Designing a nanobody against a RatA family toxin

A cysteine sits partway along a strand of the target, a bacterial RatA family toxin from a type II toxin-antitoxin system. Around it lie hydrophobic side chains, lysines and acidic residues. The binder is a nanobody of 124 residues, numbered sequentially rather than by an antibody scheme.

Target sequence: MPVKKITKIFNYSKKDLIELVLKIDDYKIFLPWCINSKILTCDKNKEDLKITADLEIGFKSFREVYTSKVFYDNKNSKIEVTSVSGNIKKLLNIWEFESIDKKSCNVNFFIDIELKNPIINIIFSKFFNYGFEKILNSFEQRARETIKY

Starting nanobody: QVQLQESGGGLVQAGGSLRLSCAASGRTFSDNAMGWFRQAPGKEREFVAAVMADIRLAYYADSVKGRFTISRDNAKNTVFLQMNSLKPEDTAVYYCAGNAKDRISRLPGYYAYWGKGTQVTVSS

This is the structural model for those sequences.
Amino acid sequence: MPVKKITKIFNYSKKDLIELVLKIDDYKIFLPWCINSKILTCDKNKEDLKITADLEIGFKSFREVYTSKVFYDNKNSKIEVTSVSGNIKKLLNIWEFESIDKKSCNVNFFIDIELKNPIINIIFSKFFNYGFEKILNSFEQRARETIKY
Amino acid sequence: QVQLQESGGGLVQAGGSLRLSCAASGRTFSDNAMGWFRQAPGKEREFVAAVMADIRLAYYADSVKGRFTISRDNAKNTVFLQMNSLKPEDTAVYYCAGNAKDRISRLPGYYAYWGKGTQVTVSS
Repeated sequence: MPVKKITKIFNYSKKDLIELVLKIDDYKIFLPWCINSKILTCDKNKEDLKITADLEIGFKSFREVYTSKVFYDNKNSKIEVTSVSGNIKKLLNIWEFESIDKKSCNVNFFIDIELKNPIINIIFSKFFNYGFEKILNSFEQRARETIKY
Repeated sequence: QVQLQESGGGLVQAGGSLRLSCAASGRTFSDNAMGWFRQAPGKEREFVAAVMADIRLAYYADSVKGRFTISRDNAKNTVFLQMNSLKPEDTAVYYCAGNAKDRISRLPGYYAYWGKGTQVTVSS
């Protein structure tokens, strides 16, 4: 099954966008399917971060509370997200940030997600492109509200 | 010998403000996470806020978000908690906590160093 890749230019610095994505406690405020979000641990080793967070998501009849493992790779300007949930068969989400200039950044978004229920996977696949584009647009709107130049 | 000393507690009316300070001695915490917990009578110690060495990485309990602000002054080896719009349910002993690493957790068992606490009482 093909994975989803989206490339989008944001008119914000690499540093500010990375900070925005790592503020997982705030996801419940602005992400459309996020019912709750809570950082449990954040561990810094030199310039890298390892975060664990609980997320509650809702999509149609699907409801899931899961723990997300987030690794921020400072050297490569990359955020890697995995999940350890019973109802999610596979989750890999990768964010890559490439500065264009001081106030703009190219963001590469990769997502590979599979749910255990095959019927829900079929329904989910029909909304796949719309759903993740909506997520990225929500991050851009959040950036407009919280990042001031 | 490592010591954390809280100050700034007291009695305040609902809607008021207090600022807590926690001065650390015996080691430098500039590369370590520091935070605040609180304990009301008959309750377990609960997470309030924590900040990593990078002061932009600050985390809050939902019950205080938007009202409380954690900050630090590394030159003074001190962490602060600005508490605005105080409510009677904020009444507790507030404890300063220090991590041996640049690591935060909402669980108190992850912090190696603790102050003796300062009482905050919010009257209605």

Every structure and binding outcome here comes from computation, and none is measured. Each mutant is compared with the parent, the best design so far. Substitutions are always in the binder, and the first parent is the starting nanobody, which has no reliably predicted position on the target.

1. Problem: Briefly, what does R106Y in CDR3 do to binding? Solution: It is predicted to impair it. An aromatic ring replaces a flexible, positively charged side chain. Neither version docks reliably, so no contact explains the decline. The parent stays.

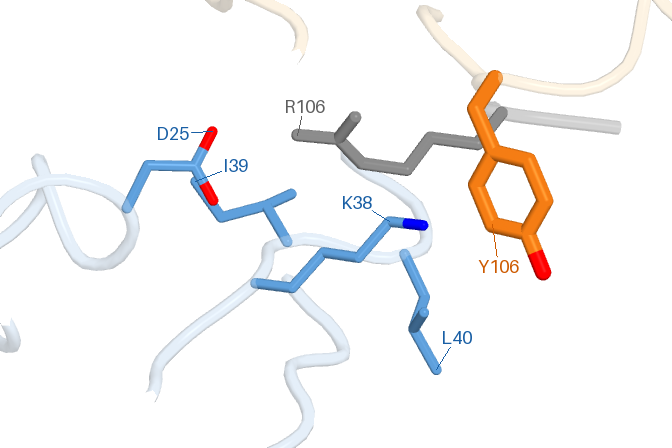
R106Y near target D25, K38, I39 and L40, with the old side chain gray, the new one orange and target residues blue. Throughout, dashed lines are the polar contacts of just the one model drawn; the text goes by what most predictions agree on, which may be fewer bonds.

2. Problem: Would you expect R56Y in CDR2 to help the binder engage the target? Solution: No, it is predicted to hinder engagement. The same exchange of charge for a ring, in another loop, again leaves the binding position uncertain and the cause unknown. R56 is kept.

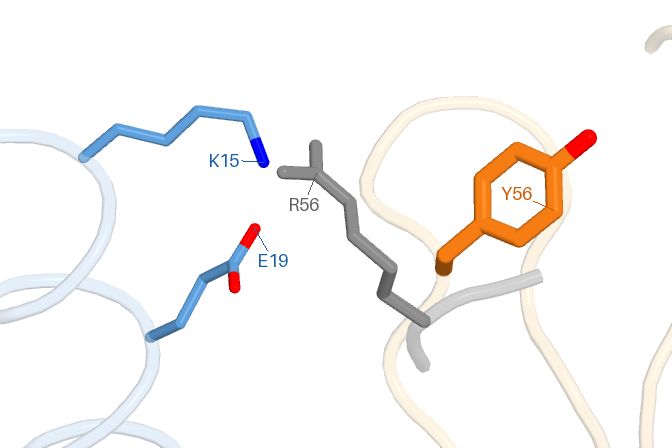
R56Y near target K15 and E19.

3. Problem: What impact does R56K+Y59W+R103W+I104P, spanning CDR2 and CDR3, have on binding strength? Solution: Predicted strength decreases. The mutant adds two bulky tryptophans and a proline that restricts the CDR3 backbone. With no dependable complex before or after, none can be singled out, and all four substitutions are dropped.

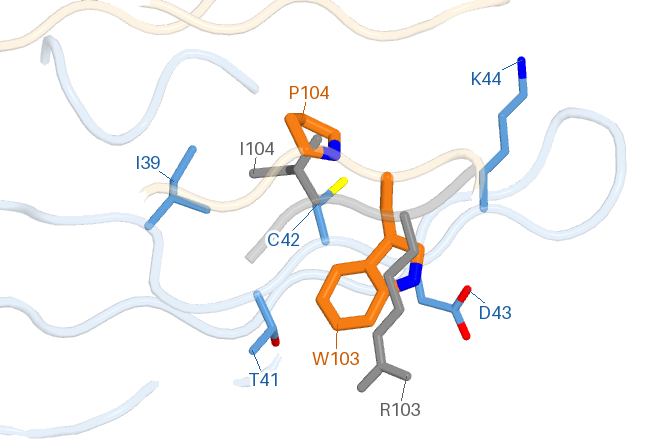
R103W and I104P near target I39, T41, C42, D43 and K44.

4. Problem: Does N99S in CDR3 favour binding or disfavour it? Solution: It favours predicted binding. The nanobody now settles on the target, although S99 makes no consistent contact with it. The smaller side chain may act indirectly, through the shape of the loop. This mutant becomes the parent.

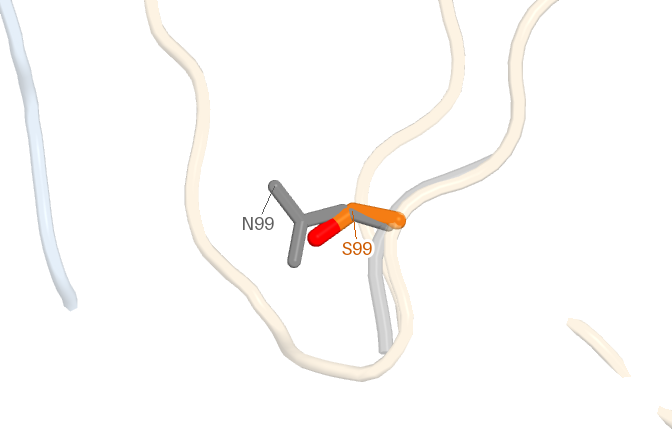
N99S, with no target residue close enough to be drawn.

5. Problem: Would you expect L107F in CDR3 to destabilise the complex? Solution: No, the modelled complex is stabilised. L107 has no lasting contact with the target, whereas F107 just reaches target L40. The larger ring plausibly begins to cover that hydrophobic side chain. F107 is carried forward.

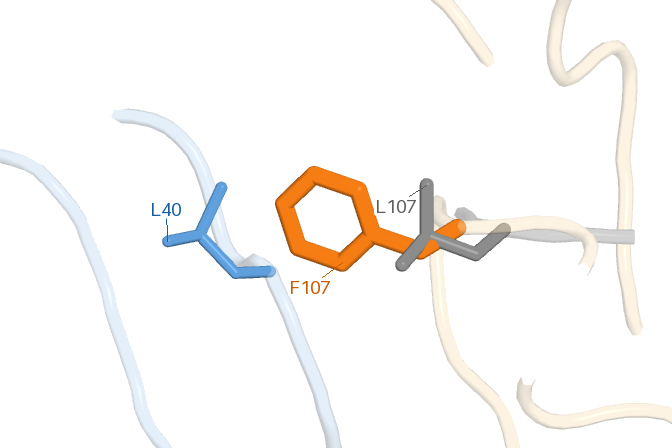
L107F near target L40.

6. Problem: Is complex formation favoured or disfavoured by D31S+M52I+D102N+P108S, spread over all three CDRs? Solution: It is strongly disfavoured in the prediction. In the parent, binder M52 lies against target C42, D43 and K44, and binder D102 forms a backbone-to-backbone hydrogen bond with K44. Binder D31 and P108 make no regular contact. The mutant no longer docks reliably. Disturbing either contact site could be responsible, but the substitutions are not separated, and none is kept.

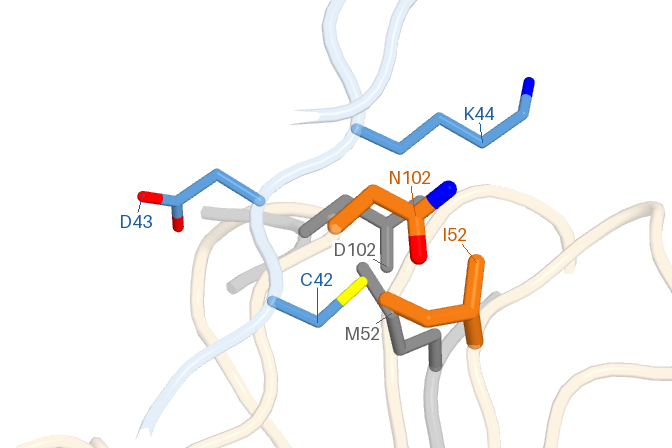
M52I and D102N near target C42, D43 and K44.

7. Problem: Briefly, what does A53G+I55G+F107G+G109S, in CDR2 and CDR3, do to binding? Solution: It is predicted to impair it. Of these positions only F107 touches the target, and glycine gives up that light contact with L40. Binder M52 also loses target D43, and binder I104 loses target C42. Framework K65 gains a hydrogen bond to the backbone of target D25 but approaches the like charge of target K28. Three new glycines may loosen the loops, though no single cause is isolated. The parent stays.

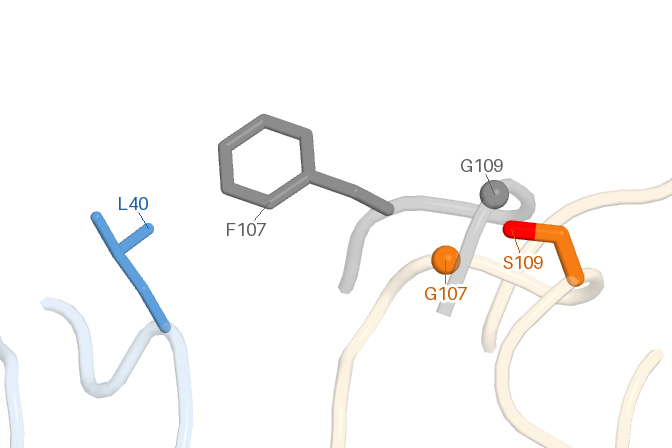
F107G and G109S near target L40.

8. Problem: Would you expect M52D in CDR2 to help the binder engage the target? Solution: No, it should hinder engagement severely, by prediction. Methionine rests along target C42, D43 and K44, while with aspartate no dependable complex forms. A short, charged side chain probably cannot replace that long nonpolar surface, and it may also be repelled by D43. M52 is kept.

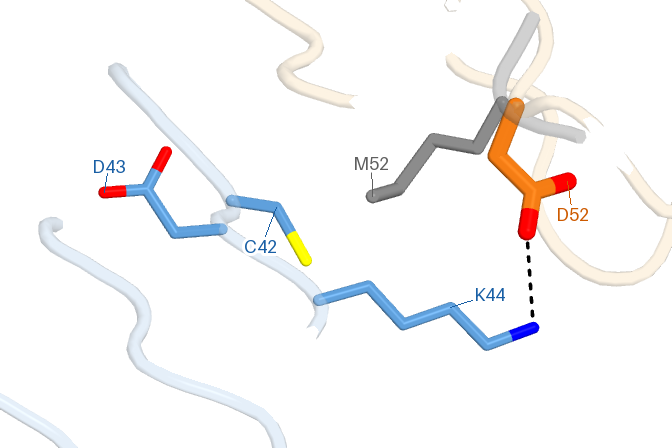
M52D near target C42, D43 and K44.

9. Problem: What impact does D102H in CDR3 have on binding strength? Solution: Predicted strength decreases sharply. Histidine preserves the backbone hydrogen bond to target K44 and even adds close contact with that residue, but binder I104 comes away from target C42. The rigid ring may displace the loop, although these changes hardly explain so large a fall. The parent stays.

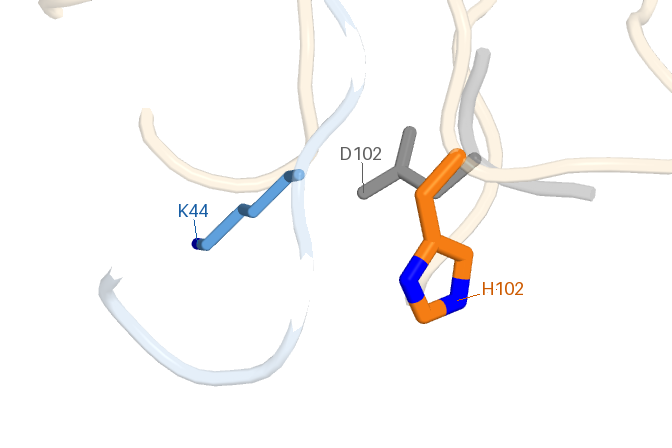
D102H near target K44.

10. Problem: Does Y110D in CDR3 favour binding or disfavour it? Solution: It favours predicted binding. Y110 has no consistent target contact, whereas D110 grazes target T41, and binder R103 now rests against T41 too. Replacing the bulky ring may let the loop sit closer to the strand. This mutant becomes the parent.

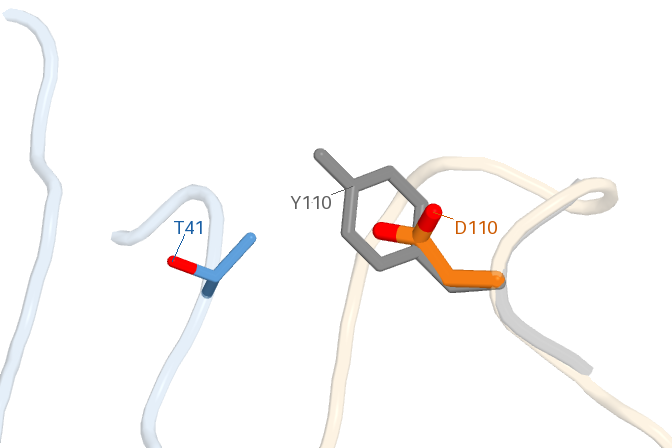
Y110D near target T41.

11. Problem: Would you expect S105A in CDR3 to destabilise the complex? Solution: Yes, the modelled complex is destabilised. Serine and alanine both brush target L40 and T41, while the neighbouring binder residue I104 loses its contact with T41. The serine hydroxyl may help shape the loop, but the contacts do not establish this. S105 is kept.

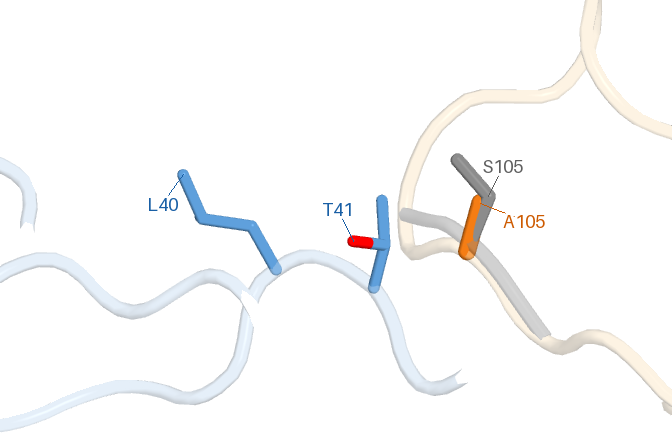
S105A near target L40 and T41.

12. Problem: Is complex formation favoured or disfavoured by D31T+A33G+L57I+D102E, across all three CDRs? Solution: It is favoured in the prediction. In CDR2, I57 sits firmly against target L49, which L57 only skims. In CDR3, the longer E102 keeps the backbone hydrogen bond to target K44 and also lies against that residue. Positions 31 and 33 in CDR1 remain out of steady contact. Binder I104 loses target T41 here too, so that contact seems dispensable. Closer packing may explain the gain, but the credit belongs to the set, and all four are carried forward.

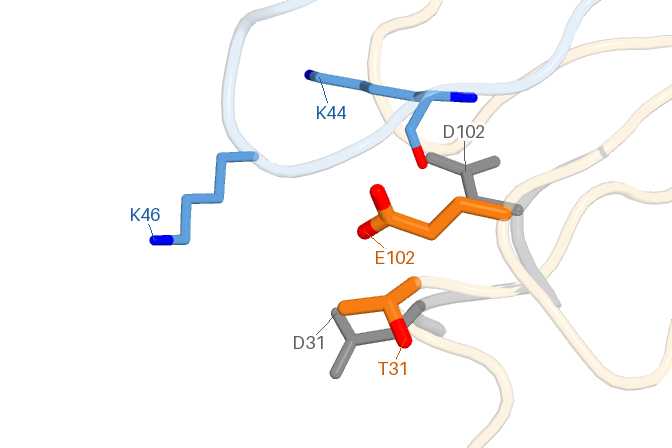
D102E and D31T, with target K44 and K46.

13. Problem: Briefly, what does M52S in CDR2 do to binding? Solution: It is predicted to impair it greatly. Serine keeps none of methionine's contacts with target C42, D43 and K44, and binder E102 loses both its hydrogen bond and its packing with K44. Binder R56 leaves target K15 and gains a salt bridge to target E47, which does not compensate. Since neutral serine fares badly just as aspartate does, the missing nonpolar reach is a likelier cause than charge alone. M52 is kept.

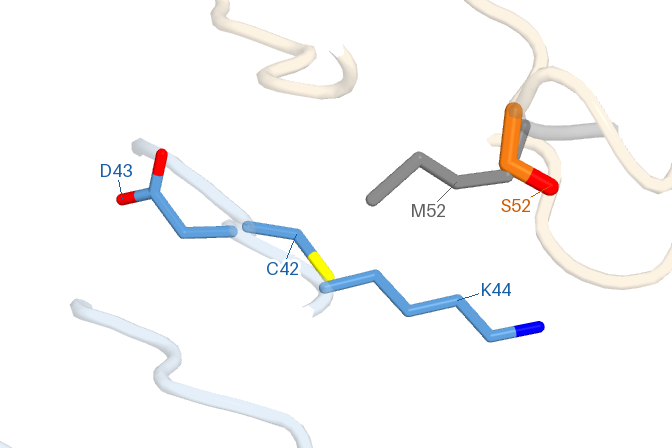
M52S near target C42, D43 and K44.

14. Problem: Would you expect E102Q in CDR3 to help the binder engage the target? Solution: No, predicted engagement is about the same. Glutamine retains both the backbone hydrogen bond and the packing with target K44. A negative charge therefore seems unnecessary here, and the contrast with histidine suggests that a flexible chain fits better than a ring. The parent keeps E102.

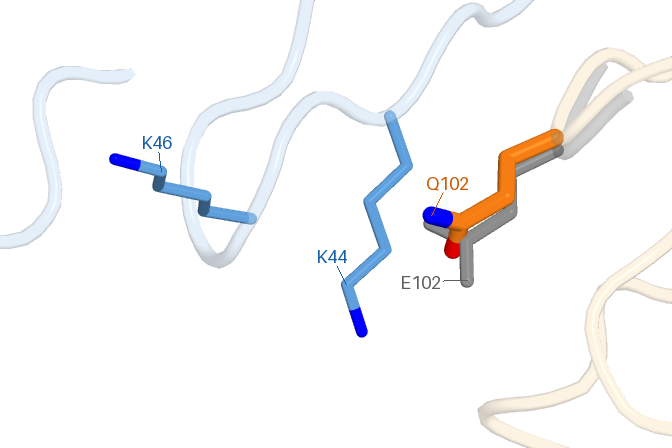
E102Q near target K44 and K46.

15. Problem: What impact does R106K in CDR3 have on binding strength? Solution: Predicted strength decreases. Both residues lie against target K38 and L40 and form a backbone hydrogen bond with L40. Arginine also makes a salt bridge to target D25 and a hydrogen bond to the backbone of target I39. Lysine loses both and puts its charge near that of K38. Arginine's branched guanidinium group can serve several partners at once, which may be why neither lysine nor tyrosine matches it. R106 is kept.

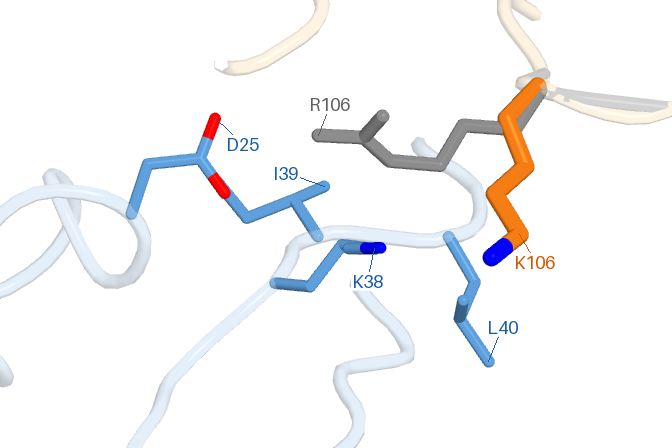
R106K near target D25, K38, I39 and L40.

16. Problem: Does Y59A in CDR2 favour binding or disfavour it? Solution: Neither, according to the prediction. Tyrosine touches target I39 and C42, and alanine only I39. The loop's other contacts shift: binder I57 moves from target L49 to target L22, binder I55 takes up L49, and binder M52 loses target D43. Binder R56 trades one nearby target lysine, K15, for another, K23. This rearrangement may make up for the missing ring. The parent keeps Y59.

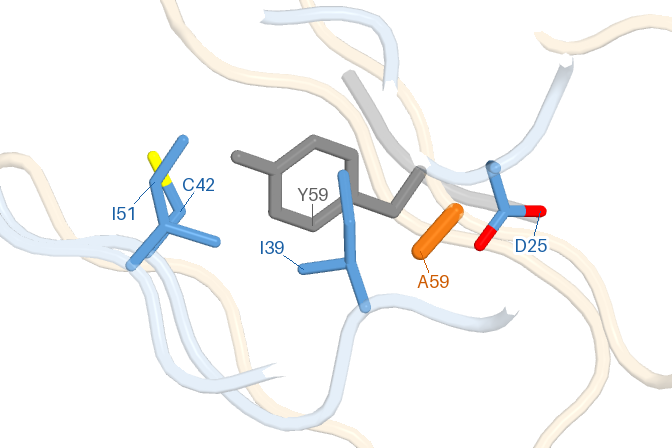
Y59A near target D25, I39, C42 and I51.

17. Problem: Would you expect R56T in CDR2 to destabilise the complex? Solution: No, modelled stability stays about the same. Arginine forms a salt bridge with target E19 but sits near positively charged target K15, whereas threonine makes no lasting contact. Attraction and repulsion may roughly cancel. The earlier decline with tyrosine, on a different parent, remains unexplained. The parent keeps R56.

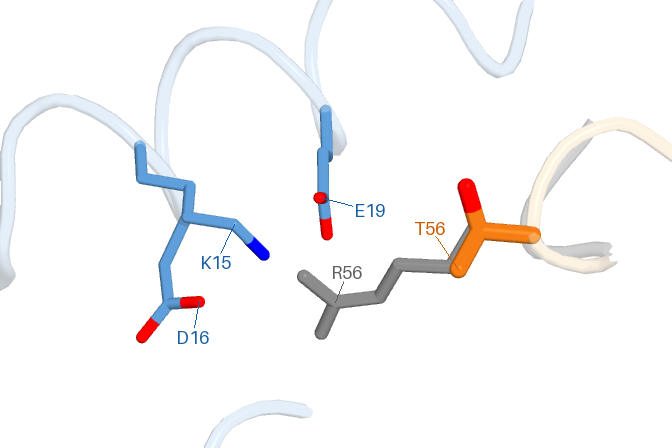
R56T near target K15, D16 and E19.

The best design overall is mutant 12, which carries D31T+A33G+L57I+N99S+D102E+L107F+Y110D relative to the start. Its predicted binding is far better than that of the starting nanobody, and its interface is modelled with confidence.

Final nanobody: QVQLQESGGGLVQAGGSLRLSCAASGRTFSTNGMGWFRQAPGKEREFVAAVMADIRIAYYADSVKGRFTISRDNAKNTVFLQMNSLKPEDTAVYYCAGSAKERISRFPGDYAYWGKGTQVTVSS

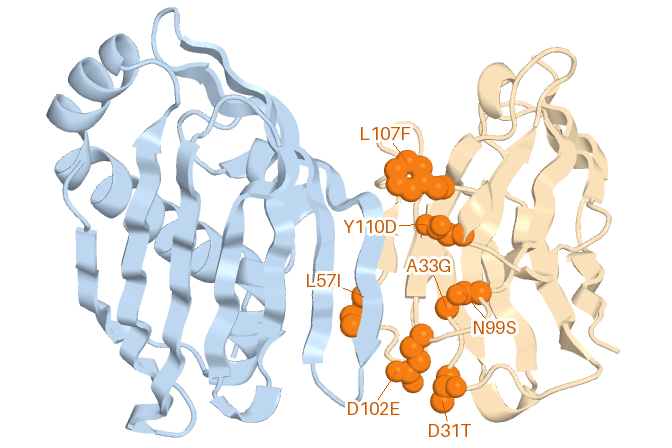
The final complex, with the target pale blue, the binder pale orange and side chains that differ from the start as orange spheres.

The predictions favour a binder that follows the target strand from K38 to K44. CDR3 pairs with it through backbone hydrogen bonds, from binder E102 to K44, I104 to C42 and R106 to L40. Binder position 52 calls for a long nonpolar side chain, methionine, against target C42, D43 and K44. Position 106 favours arginine, which reaches target D25 and the I39 backbone. Position 102 accepts glutamate or glutamine, 107 prefers phenylalanine to leucine beside target L40 and T41, and 99 and 105 do best with serine among the residues tried. Aspartate outperforms tyrosine at 110.

Around this core, binder I57 covers target L49, and salt bridges join binder R103 to target D43, framework D62 to target K28 and framework K65 to target D26, though none of these is tested alone. Binder positions 56 and 59 tolerate smaller residues. The predictions argue against short polar side chains at 52, histidine at 102, lysine or tyrosine at 106 and alanine at 105.